# Side-chain substitutions at the interface of a nanobody and a halobacterial output domain protein

The target is a halobacterial output domain-containing protein from the Natrialbaceae, and the sequence used may represent a single domain of it. Its binding site combines helical segments with loops, mixing hydrophobic side chains with polar and largely acidic ones.

Target sequence: MNERTTTNSPGCGFGQRVQYDRDDNEPPSIAVATALATYHGEDVTDSSVRLYDHIDPEALDSLFVHTYQGGTRSNGTVIFDVGEVTVTVRPETVEVAE

Starting nanobody (VHH, 120 residues): QVQLVESGGALVQPGGSLRLSCAASGFTFMYSIMSWYRQAPGKEREWVAAILVASGYISYEDSVKGRFTISRDDARNTVYLQMNSLKPEDTAVYYCARFEVFYFDEFRYWGQGTQVTVSS

Co-folded model of the target and the binder:
């Protein structure tokens, strides 16, 4: 079993931010799950993330199909909350911040 | 239906190598975390390695790092565990497992296991 890190403690400091650079072949939904795991100090393969509670991952991926399938870059941005943090999805990045 | 079929377990001498395979079907492979677990006689099942299929991100339990390699073949929906420099303490039944990365319908499915025995 993967162990959770000590950085997964509740109430970690204000202003914590994660910026995740997405590879062209990586679906945005997977990048979001990975960025959230990183924000919580967890390994993505053993994370408490429940993305479907907040957004449909397949719908998110469809909005950016051009950017993750090698197509024309989109200028779209998707913003939604996951508990206490805000997730911002851009064509090549995901940001997680309070 | 979800199906996981392990193969490749055998009796080998210390220092030997084996490659385990896990053929998977019945779920969206891209959204999967595929894992290998093992259970030695009289012990609890323990995690060995995992791969996030979509990104290729891999994690290993410390005792197998540098000796074991997890990989996948997306065209065949198959996950492999290449085990090198095998030791008697690697003797166990090895299980393939799957869960979806998003956790909203968390399912952990197990194969039947494949026996690996390392002894002189």
């Amino acid at each position: 079993m993967n162990e959770r890190t000590t950085t997964n403690s509740p109430g970690c400091g204000f202003g914590q931010r994660v910026q995740y650079d997405r590879d062209d072949n990586e679906p945005p939904s997977i990048a979001v799950a990975t960025a959230l795991a990183t924000y919580h100090g967890e390994d993505v393969t053993d994370s408490s993330v429940r993305l479907y509670d907040h957004i449909d991952p397949e719908a998110l991926d469809s909005l950016f199909v051009h950017t993750y399938q090698g197509g024309t870059r989109s200028n779209g941005t998707v913003i939604f909350d996951v508990g206490e943090v805000t997730v911002t999805v851009r064509p090549e990045t995901v940001e997680v911040a309070e | 239906q979800v199906q996981l079929v392990e193969s490749g377990g055998a009796l080998v001498q210390p220092g030997g190598s084996l490659r385990l395979s896990c053929a998977a079907s019945g779920f969206t492979f891209m959204y999967s975390i595929m894992s290998w677990y093992r259970q030695a006689p009289g012990k609890e099942r323990e995690w060995v390695a995992a791969i996030l299929v979509a990104s290729g991100y891999i994690s290993y339990e410390d005792s197998v790092k540098g000796r074991f390699t997890i990989s996948r073949d997306d065209a065949r929906n198959t996950v492999y565990l290449q085990m090198n420099s095998l030791k008697p303490e690697d003797t166990a039944v090895y299980y393939c497992a799957r869960f979806e990365v998003f956790y909203f319908d968390e399912f952990r499915y197990w194969g039947q296991g494949t026996q690996v025995t390392v002894s002189s």

All structures and binding outcomes here are computed predictions, with no measurements behind them. Residues are numbered sequentially along each chain, not by an antibody scheme. Each mutant is made from and compared with the baseline, the best design up to that point, and substitutions are always in the binder.

## 1. Ser55 to Asp and Phe104 to Tyr

With Ser55 to Asp and Phe104 to Tyr, the nanobody is predicted to bind far more loosely. Beforehand, Ser55 in CDR2 only grazes target Glu26, and Phe104 in CDR3 has no stable partner. The mutant cannot be placed reliably on the target, so contacts do not explain the loss. The starting design remains the baseline.

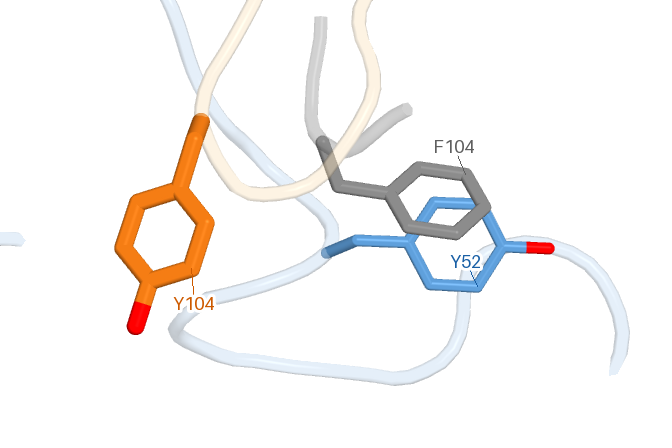
Phe104 to Tyr, overlaid on the baseline pose near target Tyr52, with the old side chain gray, the new one orange and the target blue. The close-ups each come from a single predicted structure, whose polar contacts are dashed; the discussion ignores those that don't recur across predictions.

## 2. Phe102 to Leu

The predicted outcome of Phe102 to Leu is a loss of binding, and Phe is kept. This CDR3 residue lies against target Ser29, Ile30, Leu51, Tyr52 and Pro57, and its backbone hydrogen-bonds to that of Leu51. Leucine may fill this mostly hydrophobic pocket less completely, but the mutant's position is too uncertain to tell.

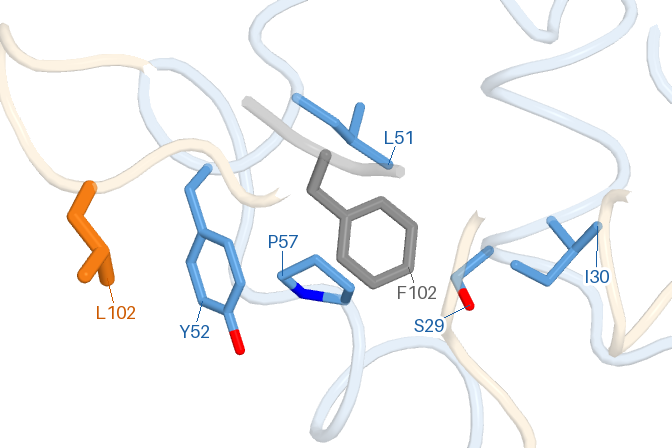
Phe102 to Leu, overlaid on the baseline pose among target Ser29, Ile30, Leu51, Tyr52 and Pro57.

## 3. Phe99 to Arg

Compared with the baseline, Phe99 to Arg produces tighter predicted binding. The phenylalanine in CDR3 makes no lasting contact, whereas arginine hydrogen-bonds to the backbone of target Ser47. A long hydrogen-bond donor probably suits this polar loop better than a nonpolar ring. The mutant becomes the baseline.

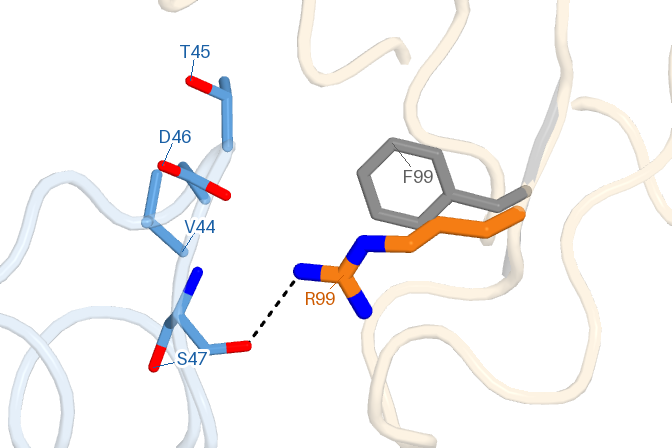
Phe99 to Arg beside target Val44, Thr45, Asp46 and Ser47.

## 4. Glu100 to Asp and Phe104 to Gln

With Glu100 to Asp and Phe104 to Gln, affinity is estimated to be higher than the baseline's. Where Glu100 only brushes target Tyr52, the shorter Asp rests against it and forms a hydrogen bond. Phe104, now lying on target Ser48 and Arg50, gives way to a glutamine that hydrogen-bonds to target Ser47 and the backbones of Val44 and Ser47, and pairs its main chain with Val49.

Binder Arg99 also gains a salt bridge to target Asp46 and a bond to the Thr45 backbone, while binder Phe102 reaches target Ala33. Better polar complementarity is a plausible cause, although neither substitution can be credited alone. Both are carried forward.

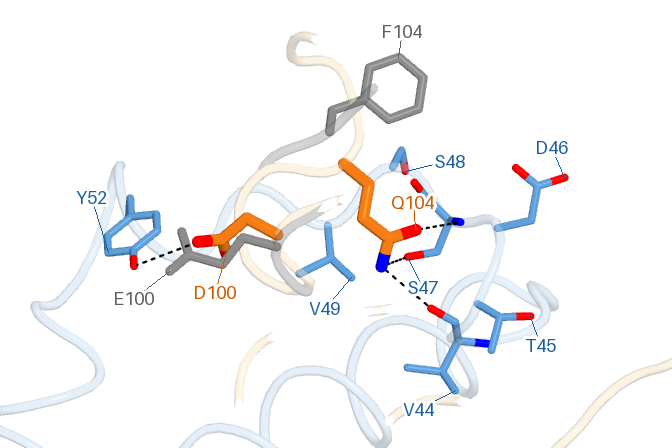
Phe104 to Gln and Glu100 to Asp, with target Val44 through Val49 and Tyr52.

## 5. Tyr57 to Ile and Tyr103 to Ser

The binder is changed by Tyr57 to Ile and Tyr103 to Ser, and predicted binding is impaired. Tyr57 in CDR2 covers target Asp43, Val44 and Thr45 and hydrogen-bonds to Asp43, but Ile retains only Val44. Ser103 keeps target Tyr52 while giving up Arg50 and a hydrogen bond to Asp53. Binder Arg99 also loses its links to the loop. Either missing ring could be responsible, and both tyrosines stay.

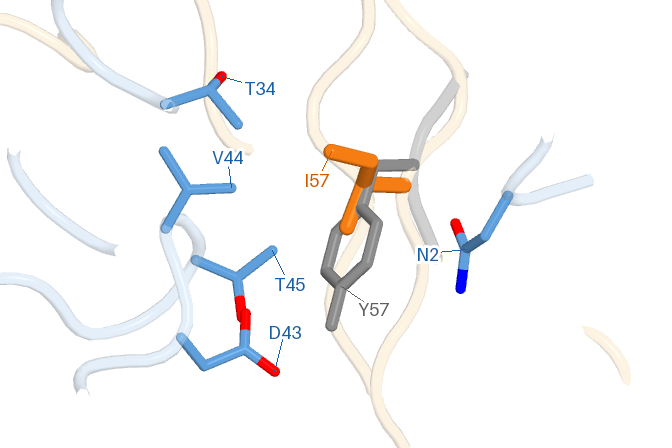
Tyr57 to Ile beside target Asp43, Val44 and Thr45.

## 6. Ser59 to Ile and Phe102 to Asn

Carrying Ser59 to Ile and Phe102 to Asn, the nanobody is expected to bind much more loosely. Ile59 cannot reproduce the serine's hydrogen bond to target Thr45. Asn102 bonds to target Ser29 and, through its backbone, to Leu51 and Tyr52, yet preserves only Pro57 of the ring's packing partners. The new polar bonds apparently do not offset the combined losses, and the baseline stands.

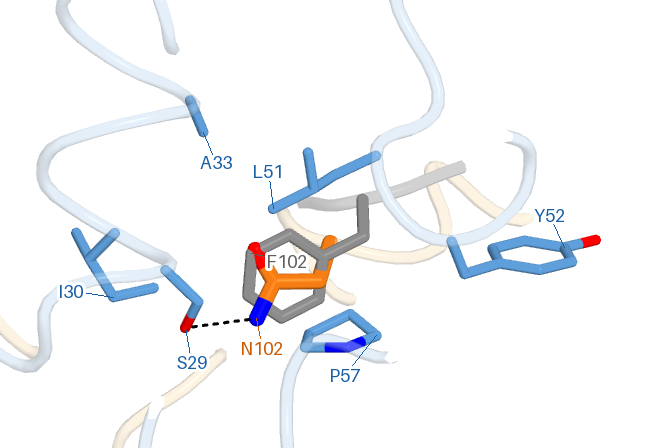
Phe102 to Asn among target Ser29, Ile30, Leu51, Tyr52 and Pro57.

## 7. Leu52 to Phe and Asp105 to Ser

The computed outcome of Leu52 to Phe with Asp105 to Ser is a large loss. Binder Phe52 meets target Ile30 and Val44 just as leucine does, while Ser105 forfeits the salt bridge to target Arg50. Hydrogen bonds from binder Ser59 to target Thr45 and from binder Gln104 to target Val44 also disappear. Crowding by the ring, the missing charge or both may be at work, and neither substitution is kept.

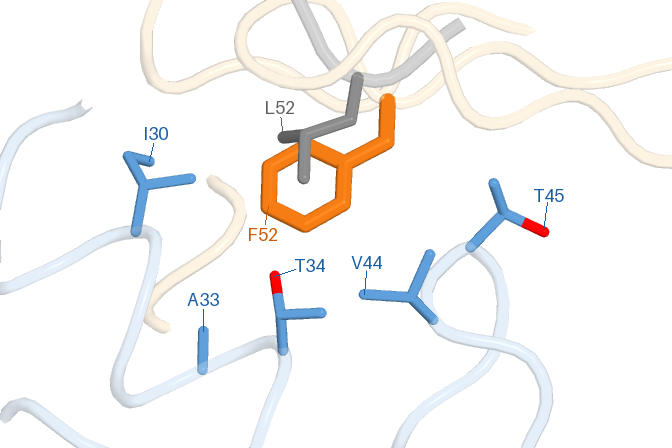
Leu52 to Phe near target Ile30, Ala33, Thr34 and Val44.

## 8. Tyr103 to Leu and Asp105 to Leu

Relative to the baseline, Tyr103 to Leu with Asp105 to Leu produces looser modelled binding. Leu103 stays on target Tyr52 and pairs with the Val49 backbone, but leaves Arg50 and Asp53. Leu105 trades the salt bridge with target Arg50 for contact with Asp46 and a backbone hydrogen bond to Ser48. Binder Arg99 loses its salt bridge too, suggesting that the leucine pair suits this charged surface poorly. The mutant is set aside.

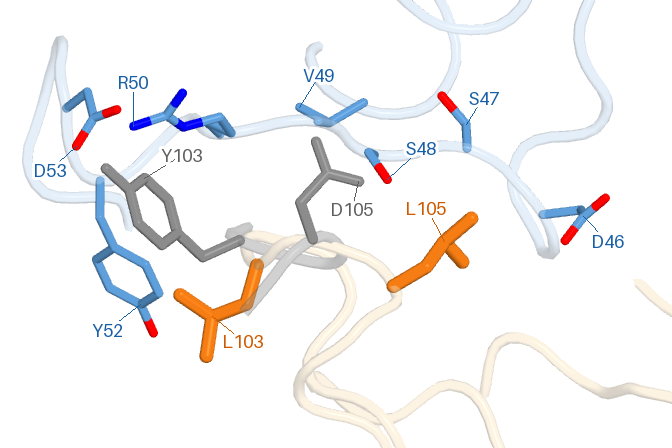
Tyr103 to Leu and Asp105 to Leu, with target Asp46, Ser48, Arg50, Tyr52 and Asp53.

## 9. Phe102 to Val and Tyr103 to Asn

The mutant with Phe102 to Val and Tyr103 to Asn has a lower estimated affinity than the baseline, which is retained. Val102 reaches only Ser29 and Pro57 in the target pocket and lacks the backbone bond to Leu51. Asn103 merely skims target Tyr52 and Pro57. Shrinking these neighbouring residues probably leaves CDR3 covering too little surface.

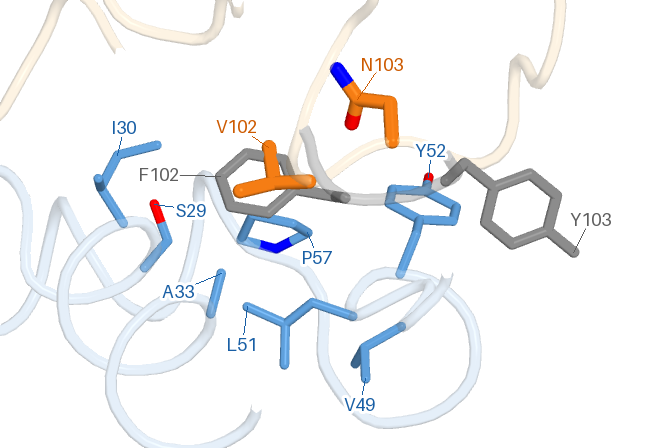
Phe102 to Val and Tyr103 to Asn near target Ser29, Leu51, Tyr52 and Pro57.

## 10. Met30 to Trp and Ile33 to Ser

CDR1 is changed by Met30 to Trp and Ile33 to Ser, and a severe impairment of predicted binding follows. Trp30 touches target Pro27 as methionine does, and Ser33 stays against target Thr45, adding a hydrogen bond to its backbone. These local contacts do not explain the result. The cost may be indirect, since binder Ser59 and Gln104 lose hydrogen bonds to the target loop. Neither substitution is adopted.

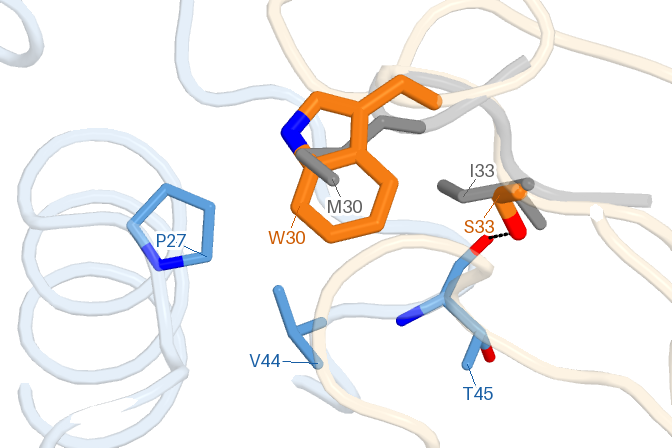
Ile33 to Ser and Met30 to Trp, with target Pro27, Val44 and Thr45.

## 11. Met30 to Ser and Arg99 to Lys

With Met30 to Ser and Arg99 to Lys, the nanobody is predicted to bind more tightly. Ser30 withdraws from target Pro27 and only grazes target Ile30. Lys99 preserves the arginine's bond to the target Thr45 backbone and its salt bridge to Asp46. Binder Phe102 gains a main-chain hydrogen bond with target Tyr52, which may reflect better seating of CDR3, but the contacts do not show which substitution helps. Both enter the baseline.

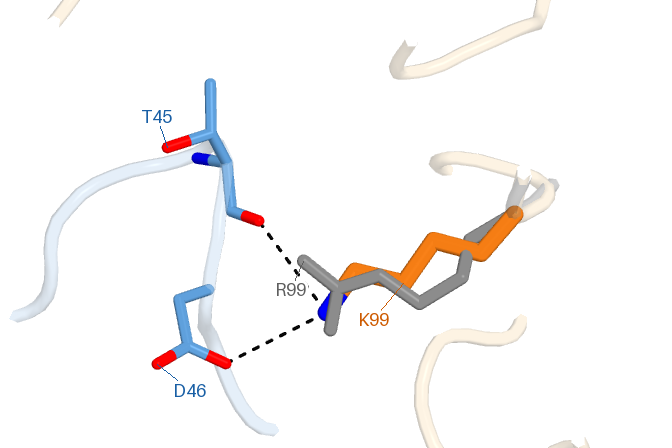
Arg99 to Lys beside target Thr45 and Asp46.

## 12. Asp100 to Arg and Gln104 to Arg

The predicted outcome of Asp100 to Arg with Gln104 to Arg is a large loss of binding. Arg100 has no stable contact to replace the aspartate's with target Tyr52. Arg104 lies against target Arg50 and abandons the glutamine's hydrogen bonds to Val44, Ser47 and Val49. Lost bonds and the proximity of like charges could both contribute. The baseline is unchanged.

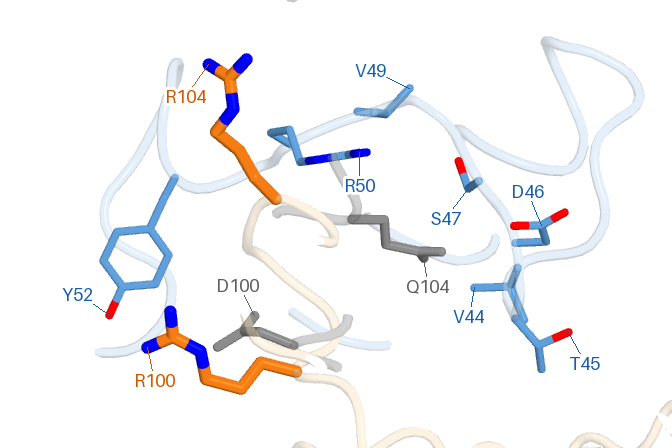
Gln104 to Arg and Asp100 to Arg, with target Val44, Ser47, Val49, Arg50 and Tyr52.

## 13. Tyr103 to Arg

Compared with the baseline, Tyr103 to Arg produces roughly equivalent predicted binding. Arginine keeps the contact with target Tyr52 but not the tyrosine's packing and current hydrogen bond with Arg50. Binder Glu106 gains a salt bridge to target Arg50, and binder Gln104 exchanges a bond to target Val49 for one to Asp46, while binder Asp100 and Phe102 lose hydrogen bonds to target Tyr52. These changes appear to cancel, and Tyr103 stays.

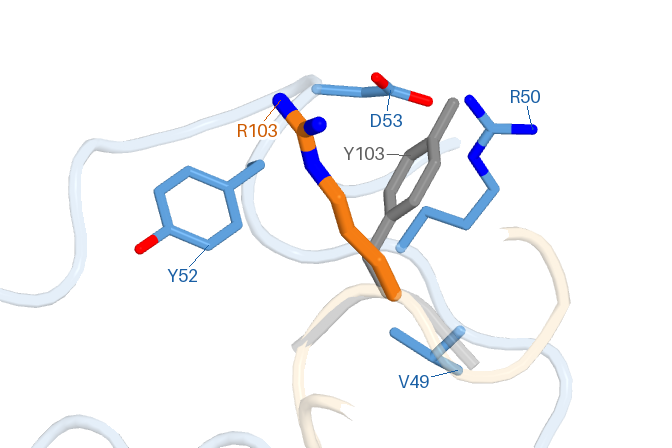
Tyr103 to Arg beside target Val49, Arg50, Tyr52 and Asp53.

## 14. Ala50 to Lys

The Ala50 to Lys mutant's affinity is estimated to be close to the baseline's. Both side chains touch target Thr45 from CDR2, and lysine adds a hydrogen bond to it. Losses elsewhere, including the salt bridge between binder Lys99 and target Asp46, may offset this gain. Ala50 is retained.

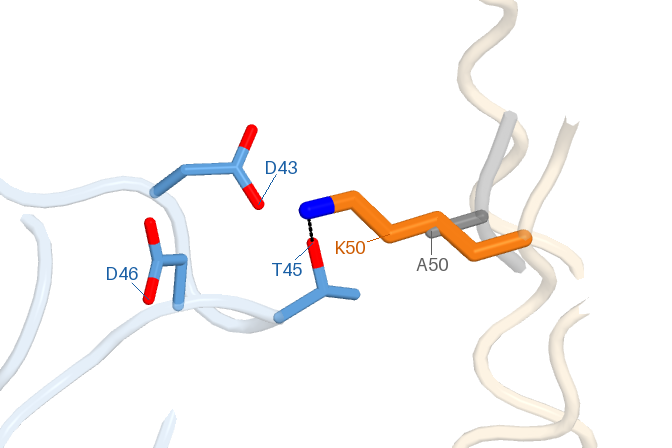
Ala50 to Lys beside target Asp43, Thr45 and Asp46.

## 15. Ser55 to Tyr and Tyr57 to Thr

CDR2 is changed by Ser55 to Tyr and Tyr57 to Thr, and computed binding is greatly impaired. Unlike the peripheral serine, Tyr55 lies against target Asp23 and Glu26 and hydrogen-bonds to Asp23. Thr57, however, keeps only target Val44, losing Asp43 and Thr45. The same pattern in mutant 5 suggests that the ring at binder position 57 matters, although neither mutant isolates it. The baseline stands.

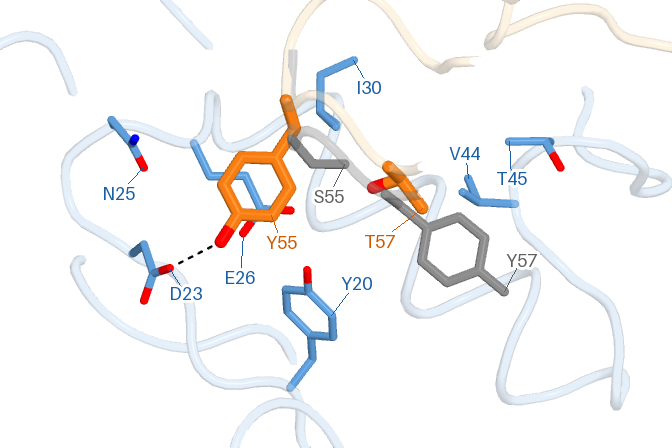
Tyr57 to Thr and Ser55 to Tyr, with target Asp23, Glu26, Val44 and Thr45.

## 16. Ile33 to Met

With Ile33 to Met, the nanobody is expected to bind far more loosely. Either residue contacts target Thr45, but in the mutant binder Lys99 loses its bonds to target Thr45 and Asp46, and binder Asp100 its hydrogen bond to target Tyr52. The compact, branched isoleucine may help to position the start of CDR3, and it is kept.

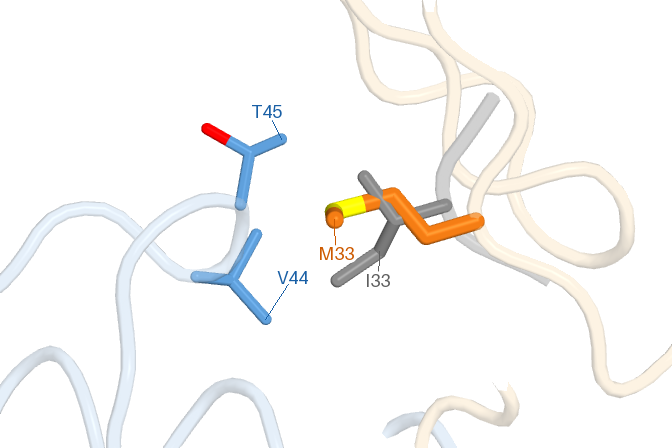
Ile33 to Met beside target Val44 and Thr45.

## 17. Phe102 to Leu and Asp105 to Tyr

The modelled outcome of Phe102 to Leu with Asp105 to Tyr is a large loss. Leu102 no longer rests against target Ile30, Ala33 or Leu51, and loses the backbone bond to Tyr52. Tyr105 still touches target Arg50 but cannot form a salt bridge. Leucine is unfavourable alone in mutant 2, and removing the charge may add to that cost. Neither substitution is carried forward.

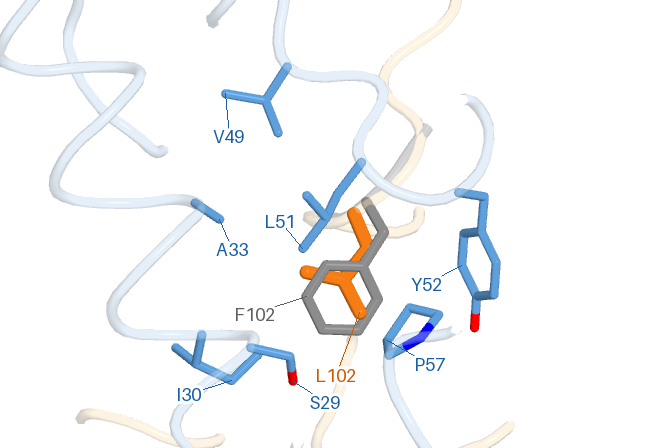
Phe102 to Leu among target Ser29, Ile30, Ala33, Leu51, Tyr52 and Pro57.

## 18. Phe102 to Met

Relative to the baseline, Phe102 to Met produces about the same predicted binding. Methionine gives up packing with target Ala33 and Tyr52, but retains Ser29, Ile30, Leu51 and Pro57 along with the backbone pairing. Binder Tyr31 gains contacts while binder Asp100 and Tyr103 lose some. A long, flexible hydrophobic chain seems able to reach parts of the pocket that leucine and valine miss. Phe102 remains.

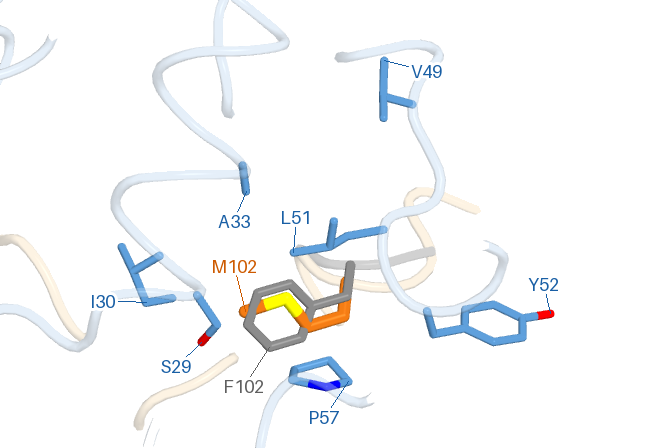
Phe102 to Met among target Ser29, Ile30, Ala33, Leu51, Tyr52 and Pro57.

## The resulting design and the target's preferences

The best design overall is mutant 11, which is predicted to bind far better than the start and has a confidently modelled interface. It differs from the start by Met30 to Ser, Phe99 to Lys, Glu100 to Asp and Phe104 to Gln.

Final sequence: QVQLVESGGALVQPGGSLRLSCAASGFTFSYSIMSWYRQAPGKEREWVAAILVASGYISYEDSVKGRFTISRDDARNTVYLQMNSLKPEDTAVYYCARKDVFYQDEFRYWGQGTQVTVSS

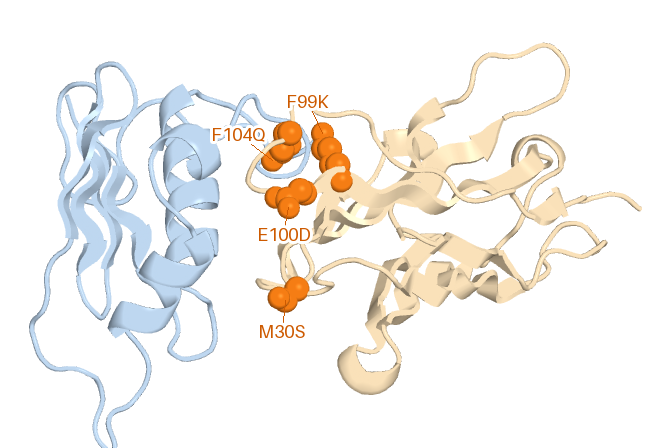
The final complex, with the target pale blue, the binder pale orange and the side chains that differ from the start as orange spheres.

The predictions favor a CDR3 with a hydrophobic anchor surrounded by polar partners. Binder position 102 is best served by Phe or Met, reaching target Ile30 and Leu51 while its backbone pairs with Leu51 and Tyr52. Position 99 suits Lys or Arg, facing target Asp46. Asp100 against target Tyr52, Gln104 along the target loop and Asp105 opposite target Arg50 are also favored, though only on the evidence of paired substitutions.

Outside CDR3, the predictions favor keeping binder Ile33 and, less certainly, Leu52, Tyr57 and Ser59, which supply packing and hydroxyl groups around target Asp43 to Thr45. Binder Tyr31, which contacts target Glu58 and Asp61, is untested. Arg at binder position 103 and Lys at 50 are tolerated without predicted gain.

The predictions disfavor Leu at binder position 102 and Met at 33. Paired substitutions further argue against small or polar residues at 102, shortening Tyr57, neutralizing Asp105 and placing arginines at 100 and 104 together.